# Edits to a minibinder against a Mor transcription activator domain-containing protein

The target was a Mor transcription activator domain-containing protein from Candidatus Epulonipiscium sp.

Target sequence: MLIKSCNADNLPEPYNLYAELIGVDKLYILSKELGGTAIYIPKTQYLLKEVMEAQLKKEFDGGNYKKLAQKYNVCEKTIRNWLKN

Starting binder sequence: SPRARRAAKLRHQFRMLLILVVGAVARTKLLERAAPPDDGEERERIREMKELNARLDELLERVQGSSDLDEIQQLNVEMATTIMKVEKKLAQ

All structures and outcomes were computed, and none was confirmed by experiment.

## Gln64 to Phe

Changing the binder's Gln64 to Phe, in helix 2, improved predicted binding. Glutamine had only grazed the target's Ile29, whereas the ring lay against Tyr28, Ile29, Lys32 and Glu33, probably burying more nonpolar surface. This design became the running best.

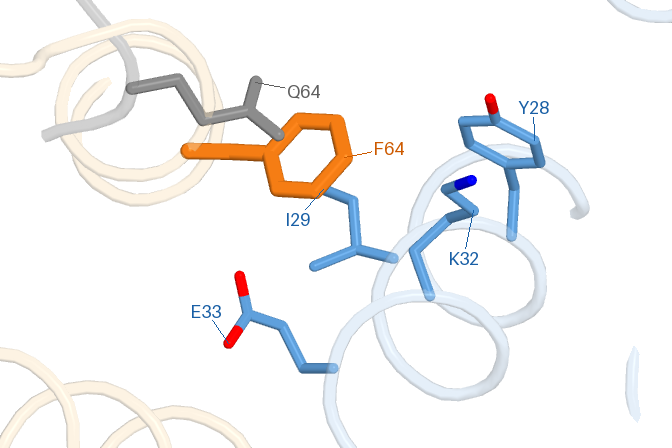
Gln64 to Phe (old side chain gray, new one orange) beside target Tyr28, Ile29, Lys32 and Glu33 (blue). In every panel, a dashed line is a polar contact in that particular model; the discussion ignores those that don't recur across predictions.

## Met16 to Glu and Lys88 to Ala

Together, Met16 to Glu and Lys88 to Ala were predicted to destabilize binding. Glu16, in helix 1, kept methionine's contact with target Leu47, while Ala88 lost a marginal one with target Asn73. A charge beside leucine may have been costly, but neither edit was tested alone.

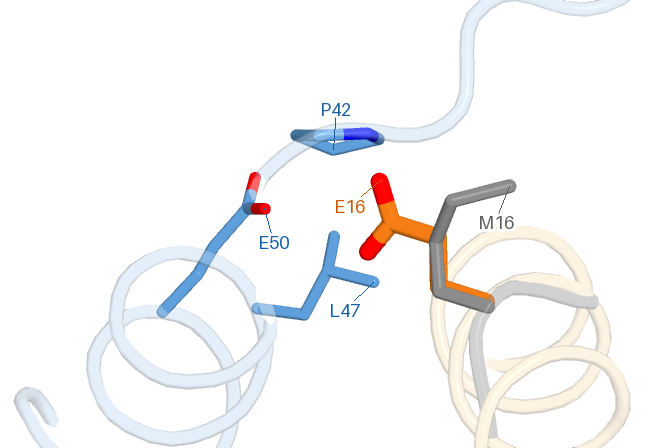
Met16 to Glu, with target Pro42, Leu47 and Glu50.

## Ile19 to Val and Met84 to Lys

The design with Ile19 to Val and Met84 to Lys was a far better predicted binder than the running best. In helix 1, the smaller Val19 kept target Ile41 but gave up Leu34 and Ile39. In helix 3, Lys84 retained target Leu48 and Trp82 and exchanged Met52 for Thr78. The binder's Met16 also gained target Ile39, and its Thr81 gained Trp82. The helices may have seated better, though neither edit could be credited separately. Both were carried forward.

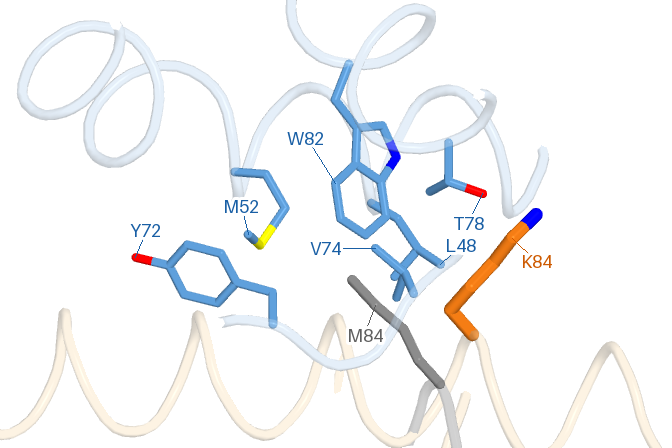
Met84 to Lys, with target Leu48, Met52, Tyr72, Val74, Thr78 and Trp82.

## Arg15 to Asn and Ala26 to Thr

Against the new running best, Arg15 to Asn with Ala26 to Thr gave a much looser predicted hold. Arg15 had formed a salt bridge and a backbone hydrogen bond with target Glu33; the short, neutral asparagine touched only Leu34. Further along helix 1, Thr26 merely brushed target Leu21 and Ile22, where alanine had rested against Leu21. Either loss could have contributed.

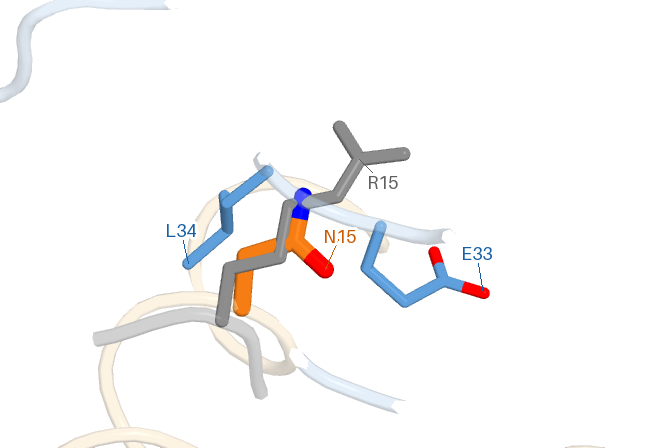
Arg15 to Asn, with target Glu33 and Leu34.

## Met16 to Arg

Met16 to Arg greatly worsened predicted binding. Arginine kept target Ile39 and Leu47, added Ile41 and Pro42, and formed a salt bridge with Glu50. However, the binder's Arg11, Phe14 and Arg15 each lost an interaction with target Glu33. As with glutamate, a charge may have suited this largely nonpolar site poorly.

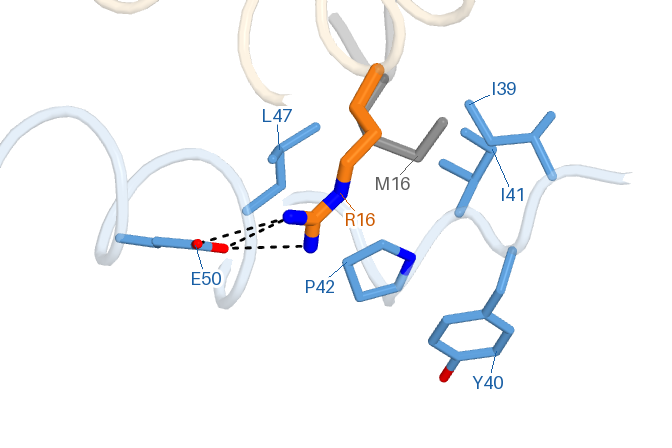
Met16 to Arg, with target Ile39, Tyr40, Ile41, Pro42, Leu47 and Glu50.

## Asn76 to Leu

Asn76 to Leu, in helix 3, was strongly destabilizing for the modelled complex. Both side chains made only glancing contact with target Val51, so the local contacts did not explain the result. Elsewhere, binder Arg15 no longer lay against target Glu33.

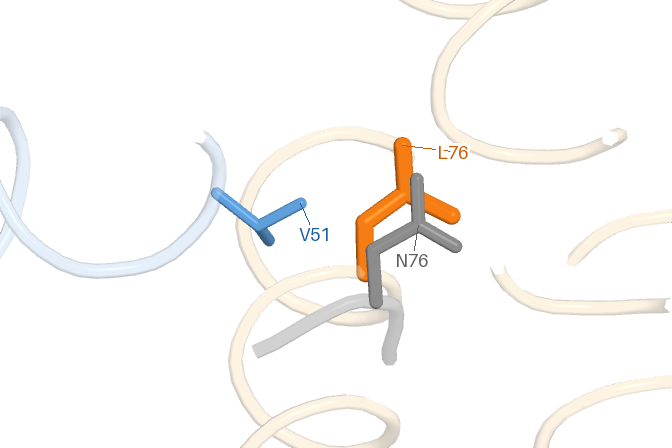
Asn76 to Leu, with target Val51.

## Arg15 to Gln

The Arg15 to Gln design was predicted to bind far worse than the running best. Like asparagine, glutamine kept target Leu34 but lost every interaction with Glu33. This single edit suggested that the position needed arginine's charge and reach, which neither amide supplied.

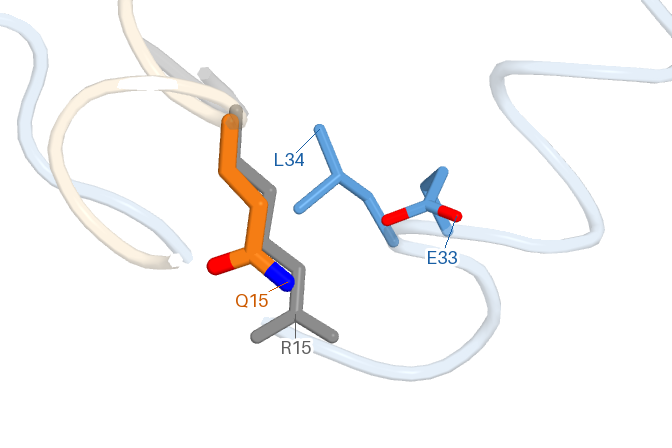
Arg15 to Gln, with target Glu33 and Leu34.

## Gln13 to Tyr

With Gln13 to Tyr, the computed hold on the target was much looser. Tyrosine kept the contact with target Val51 and added packing and a hydrogen bond with Glu50. Meanwhile, binder Arg11, Phe14 and Arg15 lost interactions with target Glu33, suggesting that the bulky ring had shifted helix 1.

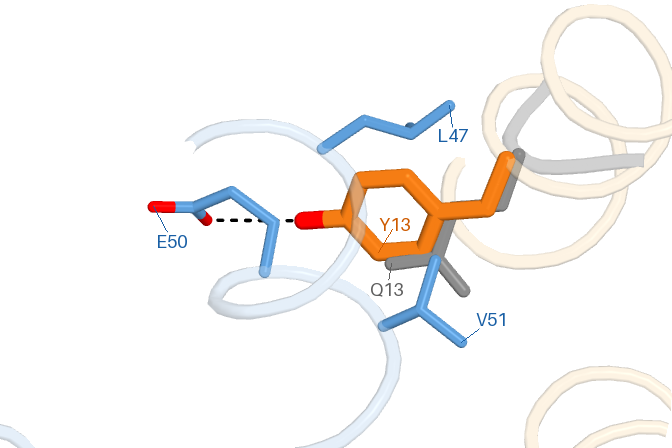
Gln13 to Tyr, with target Leu47, Glu50 and Val51.

## Met16 to Arg and Gly40 to Glu

Combining Met16 to Arg with Gly40 to Glu sharply reduced predicted binding. Arg16 again spread across target Ile39, Ile41, Pro42 and Leu47, this time hydrogen bonding to the Tyr40 backbone, and contacts with Glu33 again fell away. Binder position 40 had no lasting target contact as either residue. Arg16 alone had already produced a large decline.

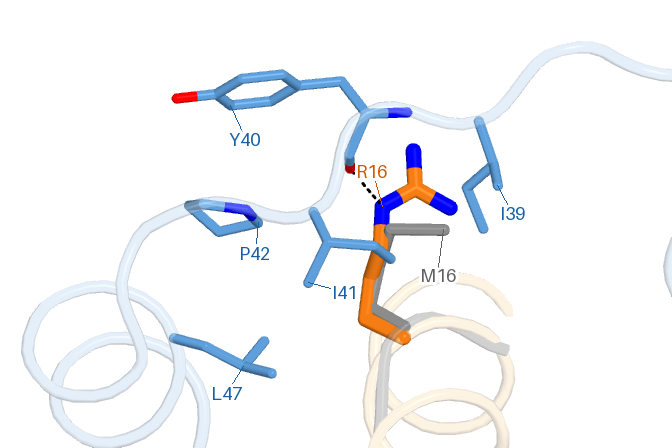
Met16 to Arg, with target Ile39, Tyr40, Ile41, Pro42 and Leu47.

## Arg11 to Asn and Lys85 to Pro

The pairing of Arg11 to Asn and Lys85 to Pro was predicted to be highly destabilizing for binding. Asn11 lost the salt bridge to target Glu33, and Pro85 lost the contact with target Asn73. Proline, which lacks a backbone amide hydrogen, may also have disturbed helix 3.

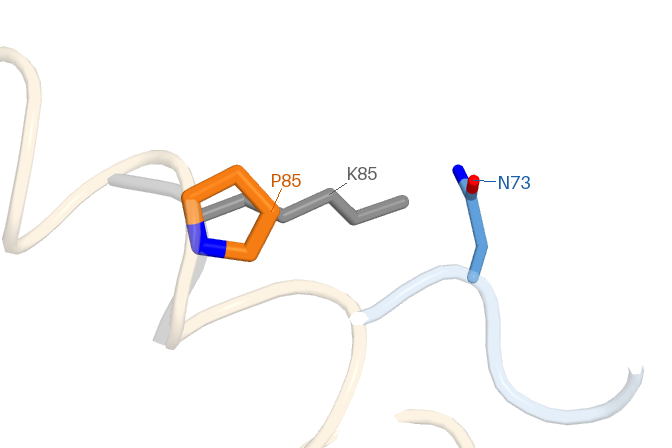
Lys85 to Pro, with target Asn73.

## Leu17 to Lys and Leu60 to Met

The design carrying Leu17 to Lys and Leu60 to Met was a far poorer predicted binder than the running best. Leu17 had rested on target Val51, and Leu60 on target Lys26. The edited binder could not be placed reliably, so its contacts were unknown. Losing a nonpolar partner for Val51 was one possible cause.

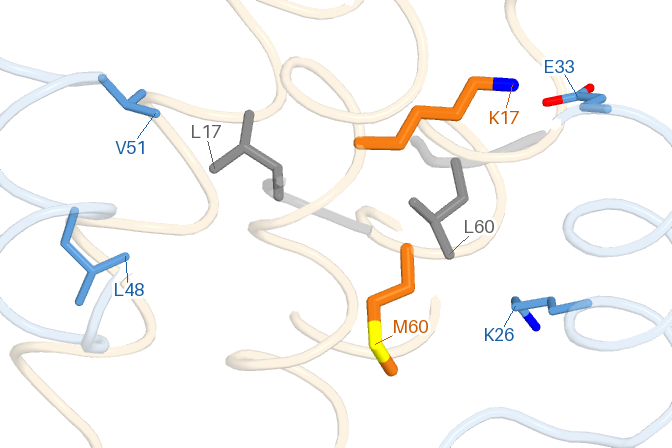
Leu17 to Lys and Leu60 to Met, with target Lys26, Glu33, Leu48 and Val51.

## Leu20 to Phe

Leu20 to Phe left the predicted hold far weaker than that of the running best. The ring kept target Thr44 and Leu47 and reached Ile41, but binder Arg11, Phe14 and Arg15 lost interactions with target Glu33. Extra bulk probably displaced helix 1 from a site that leucine already filled.

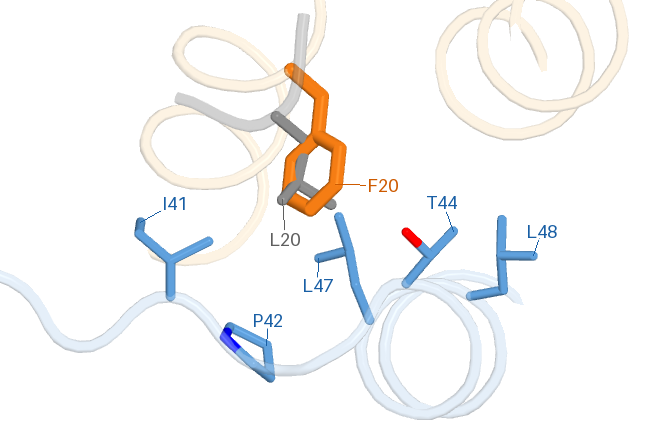
Leu20 to Phe, with target Ile41, Pro42, Thr44, Leu47 and Leu48.

## Leu17 to Pro

Leu17 to Pro severely worsened predicted binding. As in the design containing Lys17, no dependable binding arrangement emerged. Both removed the leucine that met target Val51, and proline probably also distorted helix 1.

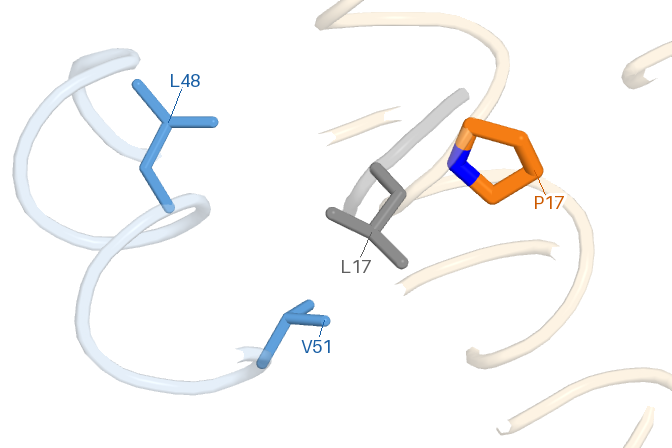
Leu17 to Pro, with target Leu48 and Val51.

## Arg11 to Asn and Phe64 to Met

Arg11 to Asn with Phe64 to Met destabilized the modelled interaction. Asn11 only skimmed target Glu33, without a salt bridge. Met64 kept target Ile29 but lost Tyr28, Lys32 and Glu33. That fitted a preference for a broad ring at position 64, although the two effects could not be separated.

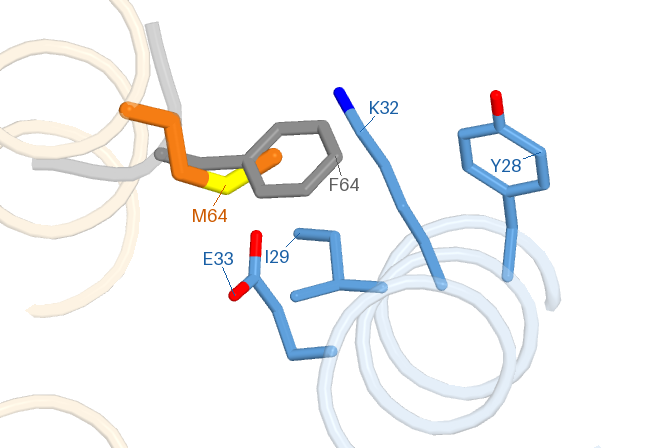
Phe64 to Met, with target Tyr28, Ile29, Lys32 and Glu33.

## Asp57 to Phe

The Asp57 to Phe design was expected to bind much less well than the running best. The edit removed the helix 2 carboxylate that had paired with target Lys26. The complex could not be modelled with confidence, so the lost salt bridge remained only a plausible explanation.

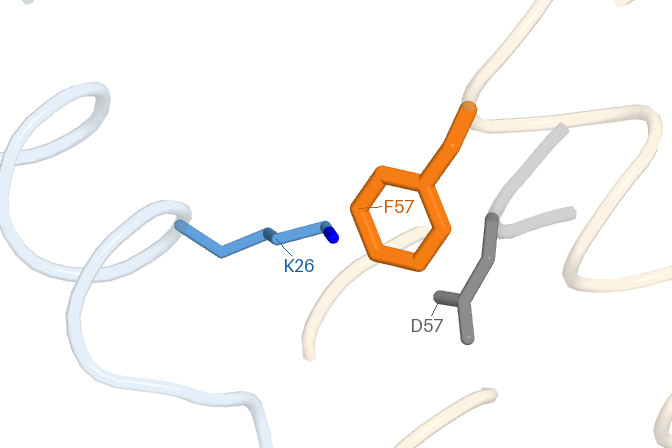
Asp57 to Phe, with target Lys26.

## Phe14 to Ile

Phe14 to Ile loosened the predicted hold on the target. Phenylalanine had lain against target Glu33, whereas the shorter, branched isoleucine found no steady partner. Binder Arg15 also lost its hydrogen bond and packing with Glu33, so the ring may have helped position its neighbor.

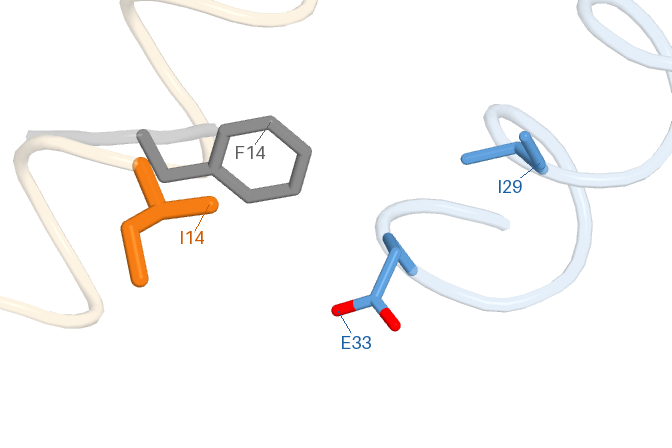
Phe14 to Ile, with target Ile29 and Glu33.

## Ala80 to Gly

Ala80 to Gly greatly impaired predicted binding. Alanine's methyl group had sat against target Val51 and Met52, while glycine scarcely reached Leu48. A new hydrogen bond from binder Glu87 to target Thr44 did not compensate. Glycine probably left a gap and made helix 3 more flexible.

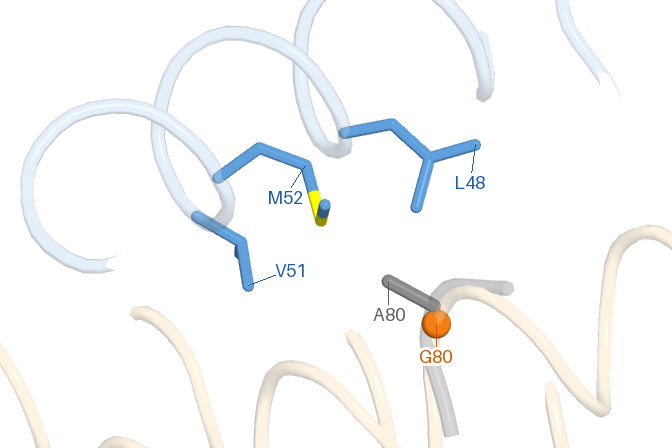
Ala80 to Gly, with target Leu48, Val51 and Met52.

## The final design and the target's preferences

The best design combined Gln64 to Phe, Ile19 to Val and Met84 to Lys. It was predicted to bind far better than the starting binder, with a confidently modelled interface.

Final binder sequence: SPRARRAAKLRHQFRMLLVLVVGAVARTKLLERAAPPDDGEERERIREMKELNARLDELLERVFGSSDLDEIQQLNVEMATTIKKVEKKLAQ

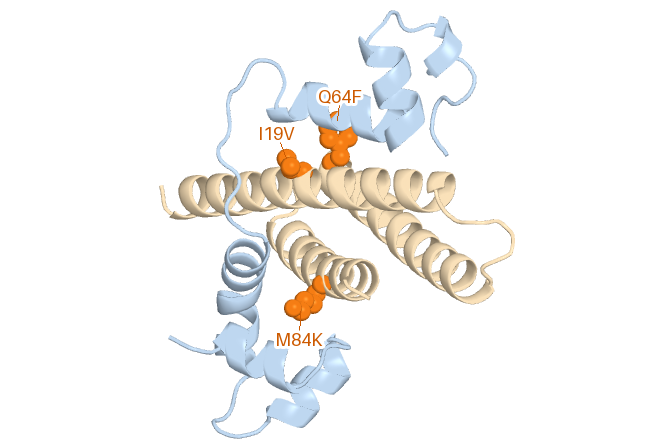
The whole final complex, with the target pale blue, the binder pale orange and side chains differing from the start as orange spheres.

On binder helix 1, the predictions favored Arg15 and Phe14 against target Glu33, accompanied by Arg11, which was never changed alone. They also favored uncharged, flexible or aliphatic side chains along the target's nonpolar surface: Met16 at Ile39 and Leu47, Leu17 at Val51, and Leu20 at Thr44 and Leu47.

On helix 2, they favored an aromatic ring at position 64 over target Tyr28 to Glu33, and acidic Asp57 opposite target Lys26. On helix 3, they favored Ala80 against target Val51 and Met52, and retaining Asn76. Lys84, beside target Leu48 and Trp82, and Val19, beside target Ile41, were supported only as a pair.

The predictions disfavored charge at binder position 16, neutral amides at 15, larger rings at 13 and 20, proline at 17 and glycine at 80. Extra local contacts on helix 1 repeatedly failed to improve predicted binding when interactions with target Glu33 were lost.